# Redesigning a helical minibinder against the antitermination protein NusB

## The site and the starting point

The target surface is mostly helical, and it sets a mixed chemical problem. Small and aromatic nonpolar residues lie among lysines, aspartates and glutamates, so a binder must fill shallow greasy ground while pairing its charges correctly. The target is NusB from an unclassified member of the Armatimonadota; NusB proteins take part in transcription antitermination. The binder is a 76-residue minibinder.

The structures and the outcomes are both computed: every change in binding reported here is a prediction, not a measurement.

Target sequence: MSKSSAPEPSGAPEETAPPIASRRDAREAAYQAMYAVAVGHRSPTEVLRELKEVTNFEAKTWAFLTDLVHGTASDADRWDACFSGHLTEAWPLERLGATDRNALRMACYELWALEDMPPKVTISEYVHLAQRFGSKESGRFVHGILATVLRNSPKANWTPPTDMPGGEQSDVPLEPEETAPEPGTVRPEPSAPVWVLRHDDEEDS

Starting binder sequence: MDREELLERIRSSMRKQMEEAIEKGKPSDESIDRIYVDIRQKFRKEIGSNPENILLFYEIFESVFSDEFFDIFLER

Predicted complex (target, then binder):
């Protein structure tokens, strides 16, 4: 270290990354937490406690992440029932890897429980996650299943709320907080949570 | 039904569920997770996907577990 002018410890880190505020990043972290729940046989509460210690999310984004994990994990059988009838004979529920199964479960939670969430957003996000963390075929597989699930869900005839030009504009310009960057241009935020890499499931042990 | 009434109804429901769970001894993490989901489902329409309401629900959940849960168990 070249000449540091001062005492080494100033006591406070000078460059802290800003808190994560995007729902895309929250979905990714929740998806990774679901993997830890499934592989480690751990409760959502325990996994979320550990995740909070190693991440820095804005409060609303953390709450959304937490909601996804609790709602998905504690009713996993319900979500399995929403999609399992659409699986092929070649890929029954028991043969799904955790990455595909959890993408389907989380999407079903959003479709059934997050009444205001546009289903196109839900499907796109979980297809993307399955493509990133699953097999090469996972994105197409998850997409095909979710398209059918949507037609049998409470959102089968969902239409976006129409904001009439002269009507109601909830113009609180809050878009910046929830709008994720473009899907293919997300900056290098934590893309691999600590649990996915440390669970030794790479070799299928 | 304004925001304050929603808050108080959620809080009351969580405390009631927690008190019932404690009657059987220290609740497991699984019981606590179930309480979250049951109450979240009960208020699903009021909360929707609104980030402020999801945050409110989460804050109430954390408040119930960090304060009243510990006080009850430490006294026993």
């Amino acid at each position: 270290m070249s000449k540091s002018s001062a005492p080494e410890p100033s006591g406070a880190p000078e460059e802290t990354a800003p808190p994560i505020a995007s729902r895309r990043d929250a979905r990714e972290a929740a998806y990774q937490a679901m993997y830890a729940v499934a592989v480690g046989h751990r409760s959502p509460t325990e996994v979320l406690r550990e995740l909070k210690e190693v991440t820095n999310f804005e409060a609303k984004t953390w709450a959304f992440l937490t909601d996804l994990v609790h709602g998905t994990a504690s009713d996993a059988d319900r979500w399995d029932a929403c999609f399992s009838g659409h699986l092929t004979e070649a890929w029954p529920l028991e043969r799904l890897g955790a990455t595909d199964r959890n993408a389907l479960r989380m999407a079903c939670y959003e479709l059934w429980a997050l009444e205001d969430m546009p289903p196109k957003v839900t499907i796109s996000e979980y297809v993307h996650l399955a493509q990133r963390f699953g097999s090469k075929e996972s994105g197409r597989f998850v997409h095909g299943i979710l398209a059918t699930v949507l037609r049998n869900s409470p959102k089968a005839n969902w239409t976006p709320p129409t904001d009439m030009p002269g009507g109601e504009q909830s113009d609180v310009p809050l878009e910046p907080e929830e709008t994720a960057p473009e899907p293919g241009t997300v900056r290098p935020e934590p893309s691999a949570p600590v649990w996915v890499l440390r669970h030794d499931d790479e070799e299928d042990s | 039904m304004d925001r304050e009434e929603l808050l108080e109804r959620i809080r009351s429901s969580m405390r009631k569920q927690m008190e019932e769970a404690i009657e059987k001894g220290k609740p497991s993490d699984e019981s606590i997770d179930r309480i979250y989901v049951d109450i979240r489902q009960k208020f699903r329409k009021e909360i929707g996907s609104n980030p402020e309401n999801i945050l409110l629900f989460y804050e109430i959940f954390e408040s119930v577990f960090s304060d009243e849960f510990f006080d009850i168990f430490l006294e026993r």

In the starting model, binder helix 2 supplies most of the polar contacts. R34, R40 and R44 form salt bridges with target D75, D67 and E115, D33 bonds to T45, and Y36 bonds to D67. In the loop that follows, S49 sits by R23, D116 and M117. Helix 3 adds P51 and E52 against K60, I54 and L55 around A63, and Y58 beside W62. Each trial below is compared with the working design, meaning the best design so far.

## Trial 1: Y58S

Note re Y58S: the change is predicted to weaken affinity for the target. Y58, on binder helix 3, hydrogen-bonds to target W62 and packs against W62, A63 and T66. S58 keeps only the contact with A63. Nearby, E62 gains contacts with K52 and W62, while E52 loses K60. The likely reason is that serine is too small to replace the aromatic ring. The working design is unchanged.

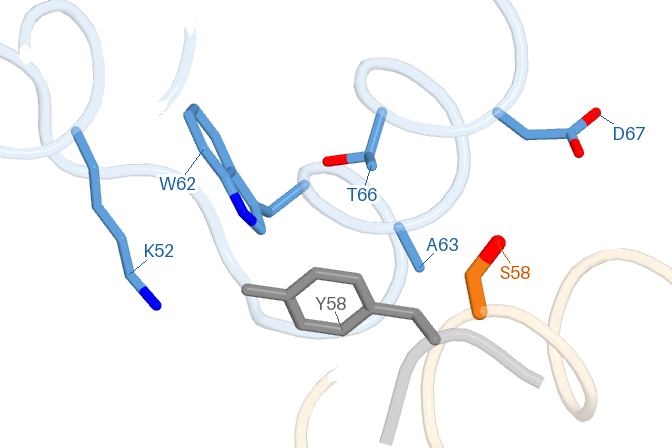
Close-up of Y58S, with the old side chain in gray, the new one in orange and target residues K52, W62, A63, T66 and D67 in blue. These views use one predicted model apiece and draw its polar contacts as dashes; the text goes by what most predictions agree on, which may be fewer bonds.

## Trial 2: K45R

The K45R variant is set against the working design, and its predicted binding to the target is found to be indistinguishable. K45, near the end of helix 2, only grazes target E115, and R45 makes no lasting contact. Both side chains are positively charged, and little seems to depend on this one here. The change is not carried forward.

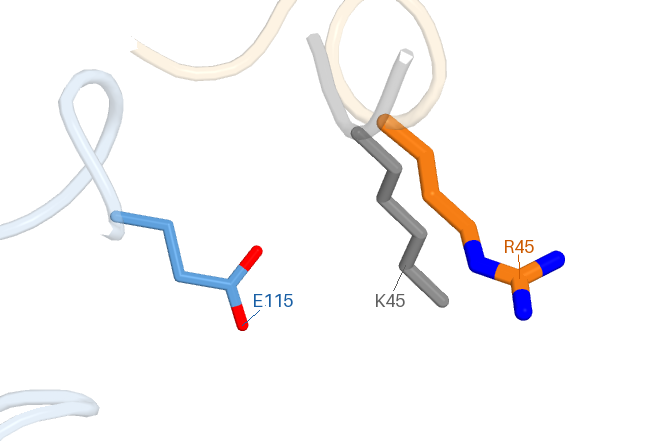
Close-up of K45R beside target residue E115.

## Trial 3: L55M

The modeled complex suggests that L55M, versus the working design, greatly loosens binding to the target. L55 lies on helix 3 against target A59, K60 and A63. With M55 the model offers no reliable placement, so there are no new contacts to compare. Methionine is also nonpolar but is unbranched and more flexible, which may suit this patch less well. L55 stays.

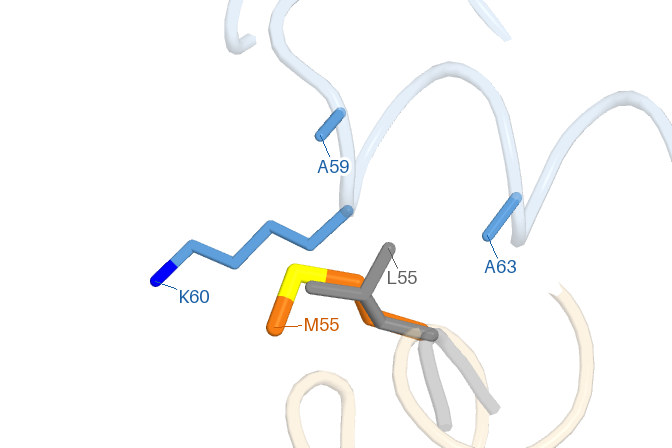
Close-up of L55M with target residues A59, K60 and A63.

## Trial 4: I54L

Note re I54L: the change is predicted to improve affinity for the target. I54, on helix 3, packs against target A63, F64 and D67; L54 keeps F64 and D67 but gives up A63. Farther off, D29 loses its hydrogen bond to S43. The contacts do not explain the gain. The two side chains are equal in size and differ only in branching, so a better fit of shape is possible but unproven. I54L joins the working design.

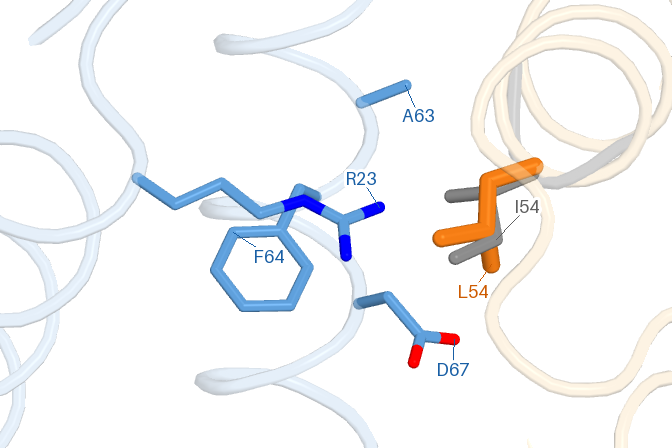
Close-up of I54L with target residues R23, A63, F64 and D67.

## Trial 5: R44I and Y58R

The R44I, Y58R variant is set against the working design, and its predicted binding to the target is found to be far inferior. R44, on helix 2, forms a salt bridge with target E115, and Y58 covers W62, A63 and T66. Neither replacement is placed with confidence. Isoleucine cannot pair with a glutamate's charge, which probably contributes, but the two effects cannot be separated. Both changes are dropped.

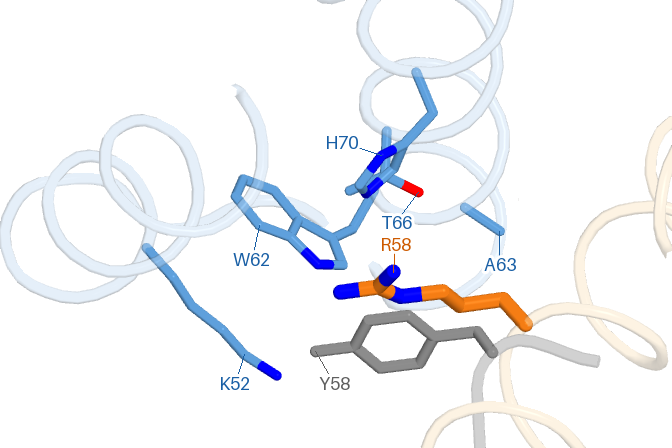
Close-up of Y58R with target residues K52, W62, A63, T66 and H70.

## Trial 6: D33N and Y58W

The modeled complex suggests that D33N with Y58W, versus the working design, greatly loosens binding to the target. On helix 2, D33 packs on target P44 and bonds to T45; N33 bonds to H70 instead. W58 still packs on A63 and T66 but loses both its packing and its hydrogen bond with W62. Tryptophan is bulkier than tyrosine and lacks its hydroxyl, a plausible part of the problem, though the pair is not resolved. The working design stands.

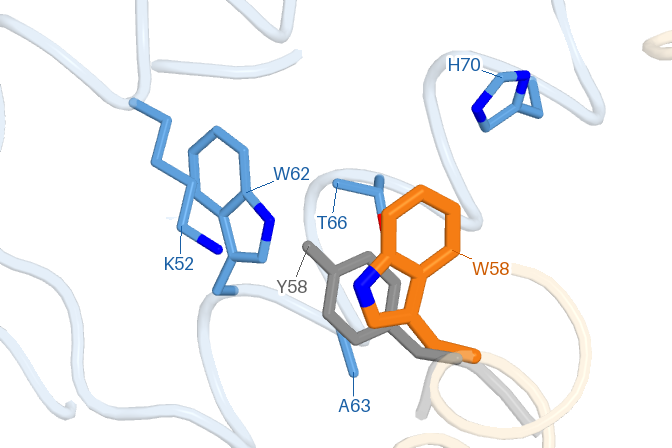
Close-up of Y58W with target residues K52, W62, A63, T66 and H70.

## Trial 7: D33L and V37K

Note re D33L and V37K: together they are predicted to leave affinity for the target as is. L33 packs on target P44, H70 and S74 but gives up the hydrogen bond to T45. One helical turn on, V37 touches S74, while K37 also reaches D75 and forms a salt bridge. D29 regains S43, R40 bonds to Y109 but no longer packs on D67, and F61 meets H70. Gains and losses may simply offset one another. Neither change is kept.

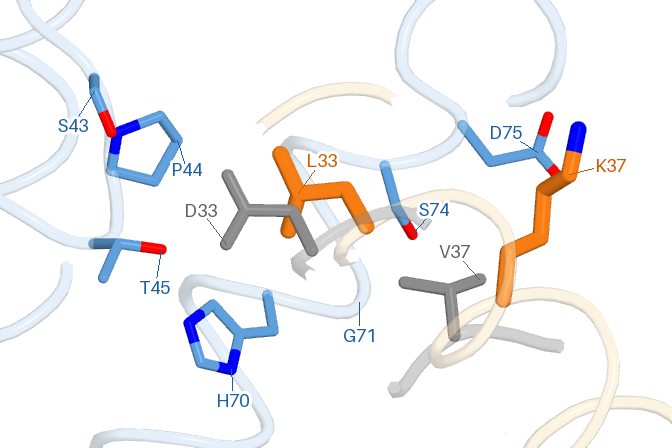
Close-up of D33L and V37K with target residues S43, P44, T45, H70, G71, S74 and D75.

## Trial 8: D33N and F69E

The D33N, F69E variant is set against the working design, and its predicted binding to the target is found to be superior. N33 hydrogen-bonds to target T45 and H70, where D33 bonded to T45 and packed on P44. Position 69, on helix 4, has no steady target contact before or after, so any effect of F69E would have to be indirect. The contacts cannot divide the credit. Both changes enter the working design.

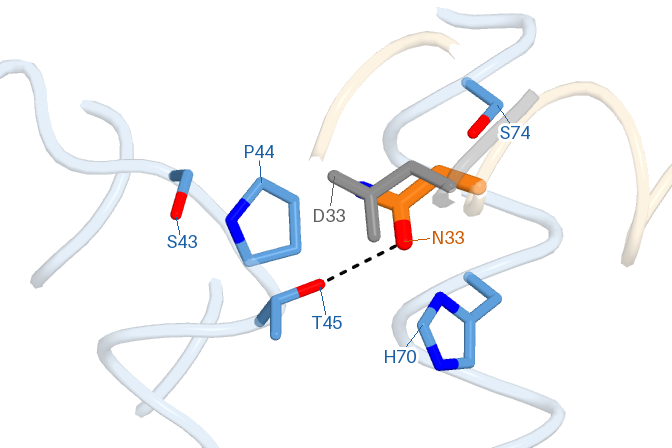
Close-up of D33N with target residues S43, P44, T45, H70 and S74.

## Trial 9: P51L and L55V

The modeled complex suggests that P51L with L55V, versus the working design, greatly loosens binding to the target. Both positions are on helix 3: P51 packs on target K60, and L55 on A59, K60 and A63. Neither new side chain has a dependable position in the model. Valine is shorter than leucine and may fill the patch less well, but P51L could share the blame. Both are discarded.

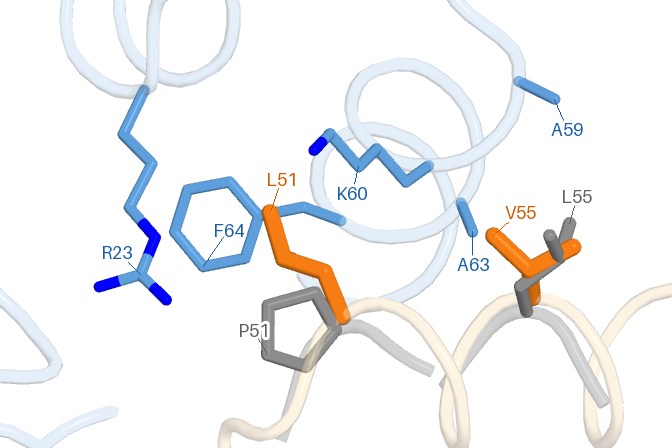
Close-up of P51L and L55V with target residues R23, A59, K60, A63 and F64.

## Trial 10: S49T and N50F

Note re S49T and N50F: together they are predicted to weaken affinity for the target greatly. In the loop after helix 2, T49 keeps the backbone hydrogen bond to target R23 and adds contacts with L114 and D116. F50 shifts from the fringe of R23 to that of D116, and R44 no longer packs on E115. The added contacts at T49 do not explain so large a loss. A bulky nonpolar ring near charged residues may be a poor match. The working design is unchanged.

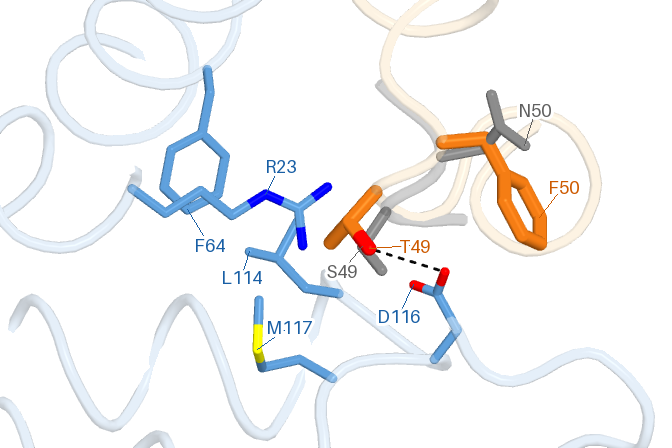
Close-up of S49T and N50F with target residues R23, F64, L114, D116 and M117.

## Trial 11: S49Y

The S49Y variant is set against the working design, and its predicted binding to the target is found to be far inferior. S49 bonds to target R23 through its own backbone and packs on D116 and M117. Y49 packs on all three but loses that backbone bond. L54 gains A63, and K45 loses E115. Tyrosine is much larger than serine, so crowding in the loop is a reasonable inference. S49 remains.

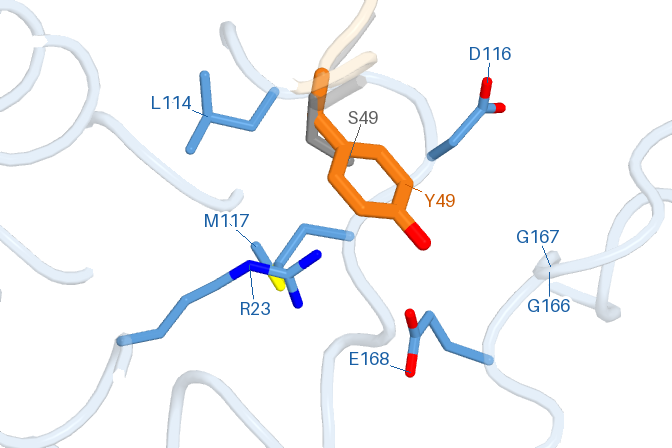
Close-up of S49Y with target residues R23, L114, D116 and M117 among those drawn.

## Trial 12: R34K and R40Q

The modeled complex suggests that R34K with R40Q, versus the working design, greatly loosens binding to the target. On helix 2, R34 pairs with target D75 and bonds to the backbone of S74; K34 holds neither. R40 pairs with D67, whereas Q40 offers only a hydrogen bond. Y36 also loses D67, and R44 its packing on E115, though S49 gains a backbone bond to D116. Lost charge pairing is the likely cause, with the shares unknown. Both arginines stay.

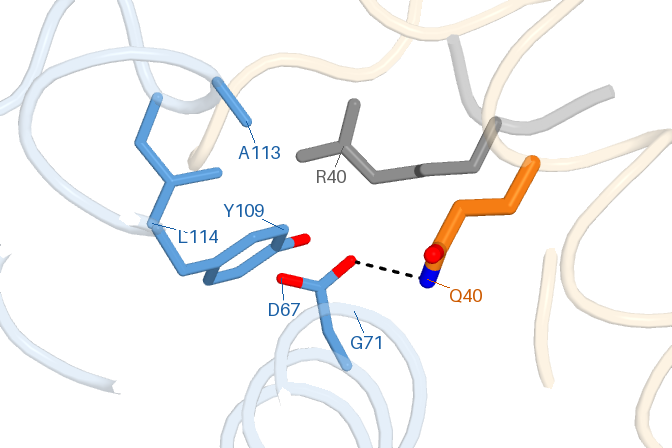
Close-up of R40Q with target residues D67, G71, Y109, A113 and L114.

## Trial 13: N33D and E52D

Note re N33D and E52D: together they are predicted to improve affinity for the target. D33, the starting residue restored, keeps the bonds to target T45 and H70 and again packs on P44. On helix 3, D52 holds the salt bridge with K60 but no longer packs on it; aspartate carries the same charge on a shorter side chain. S49 gains L114 and hydrogen bonds to D116. Which change matters more is unresolved. Both are carried forward.

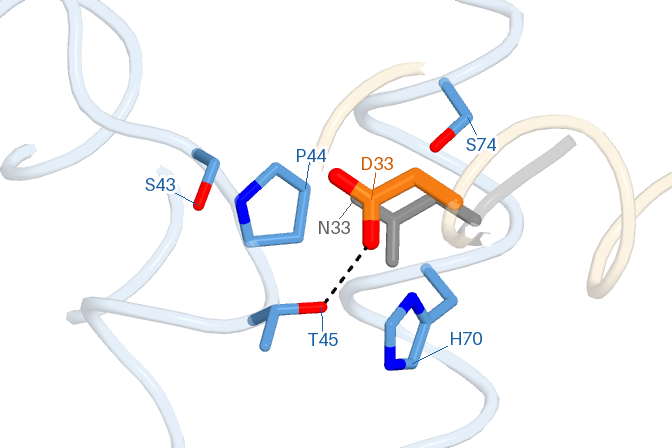
Close-up of N33D with target residues S43, P44, T45, H70 and S74.

## Trial 14: R40A and R44I

The R40A, R44I variant is set against the working design, and its predicted binding to the target is found to be far inferior. R40 pairs with target D67, and R44 pairs with E115 while packing on A113. The model places neither A40 nor I44 reliably. Both replacements are uncharged, so neither can restore a salt bridge, the probable reason for the loss. The working design stands.

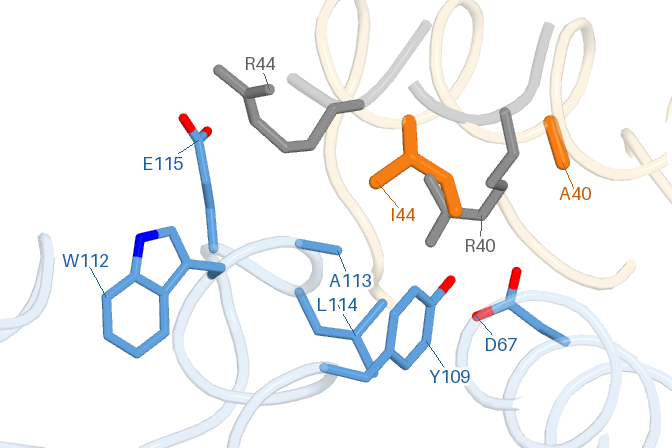
Close-up of R40A and R44I with target residues D67, Y109, W112, A113, L114 and E115.

## Trial 15: D29Y and V37H

The modeled complex suggests that D29Y with V37H, versus the working design, does not change binding to the target. At the start of helix 2, D29 packs on target T45; Y29 also covers S43 and E46. H37 keeps S74 and adds D75. However, D33 exchanges H70 for S43, Y36 gains T66 but loses its bond to D67, and R40 stops packing on D67. These shifts may cancel out. Neither change is kept.

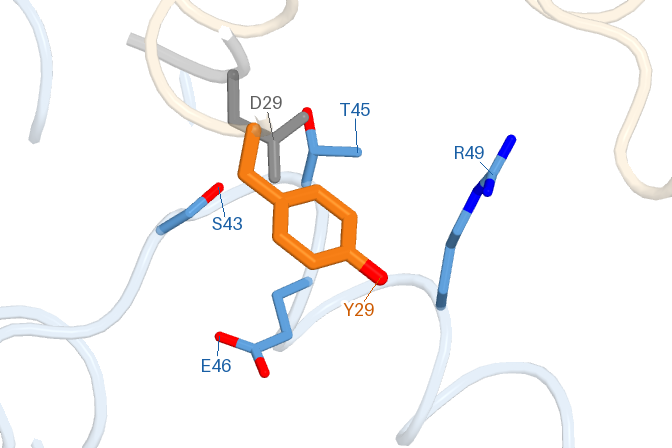
Close-up of D29Y with target residues S43, T45, E46 and R49.

## Trial 16: D29Y and P51A

Note re D29Y and P51A: together they are predicted to leave affinity for the target as is. Y29 again spreads over target S43, T45 and E46, and A51 still packs on K60, as P51 does. D33 again trades H70 for S43, while R44 and K45 lose their packing on E115. The wider contact at position 29 may be offset by those losses. The working design is unchanged.

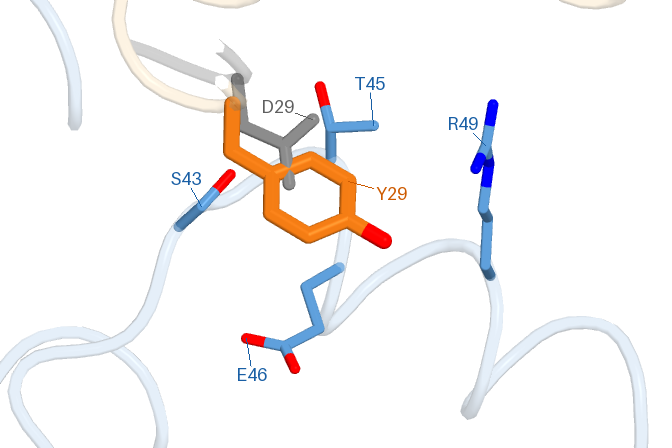
Close-up of D29Y, from the variant that also carries P51A, with target residues S43, T45, E46 and R49.

## Trial 17: F61Y

The F61Y variant is set against the working design, and its predicted binding to the target is found to be inferior. F61, on helix 3, has no steady target contact, whereas Y61 packs on target H70. A gained contact does not explain a loss, so the cause remains open. F61 stays.

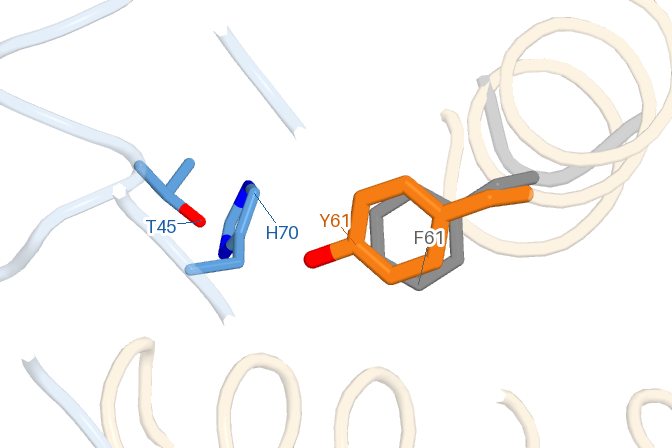
Close-up of F61Y with target residues T45 and H70.

## Trial 18: K45S and F61Y

The modeled complex suggests that K45S with F61Y, versus the working design, loosens binding to the target. K45 packs on target E115; S45 hydrogen-bonds to it but has no positive charge to offer. Y61 only brushes T45 and H70. D33 loses H70, and S49 loses M117. F61Y alone is already predicted to be worse, so the share due to K45S is unknown. Neither change is adopted.

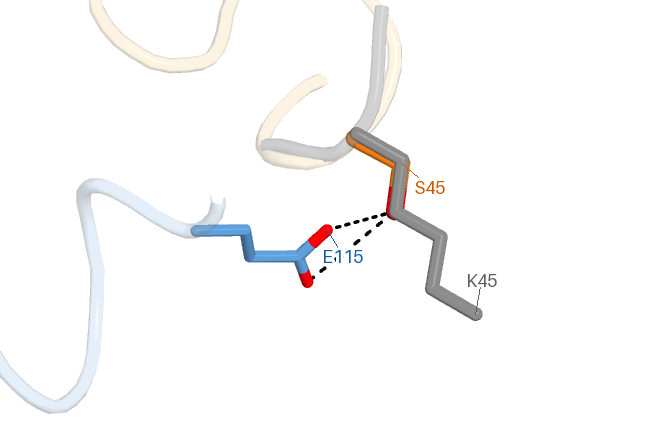
Close-up of K45S beside target residue E115.

## The final design

The best design overall is the one reached in trial 13. It differs from the start by I54L, E52D and F69E, and it is predicted to bind far better.

Final binder sequence: MDREELLERIRSSMRKQMEEAIEKGKPSDESIDRIYVDIRQKFRKEIGSNPDNLLLFYEIFESVFSDEEFDIFLER

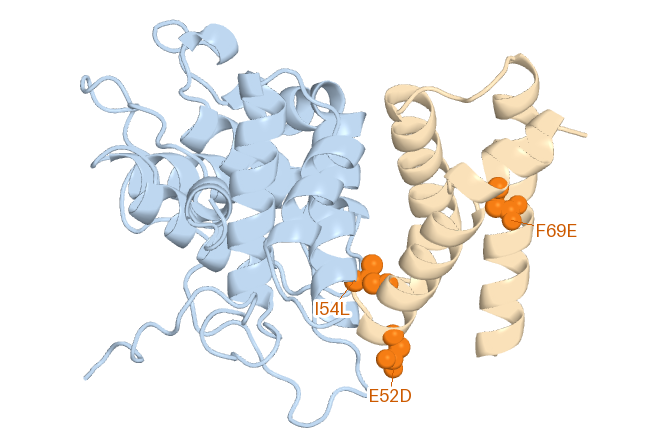
The whole final complex, with the target in pale blue, the binder in pale orange and the side chains that differ from the start as orange spheres.

## What this target wants from a binder

The predictions favor a row of positive charge along helix 2. R34, R40 and R44 face target D75, D67 and E115, and every variant that replaces any of them is predicted to be far worse, though always with two changes made together. Position 45 accepts lysine or arginine; serine remains unproven.

On helix 3, they favor leucine at 55, against A59, K60 and A63. Methionine alone is much worse, and valine fails in a pair. Leucine is preferred to isoleucine at 54. Tyrosine suits 58, beside W62: serine alone is worse, and arginine and tryptophan each fail in pairs. A short acid at 52 can pair with K60, although its own benefit is not isolated.

In the loop, small S49 is favored near R23 and D116, and tyrosine there is best avoided. F61 is better left alone, even though it hardly touches the target.

Other positions are more forgiving. Position 33 works as aspartate or asparagine near T45 and H70, while 29, 37 and 51 each tolerate some substitutions in pairs. The broader lesson is that extra contacts alone do not forecast a better design: the predictions favor keeping matched charges and well-fitting side chains over adding bulk.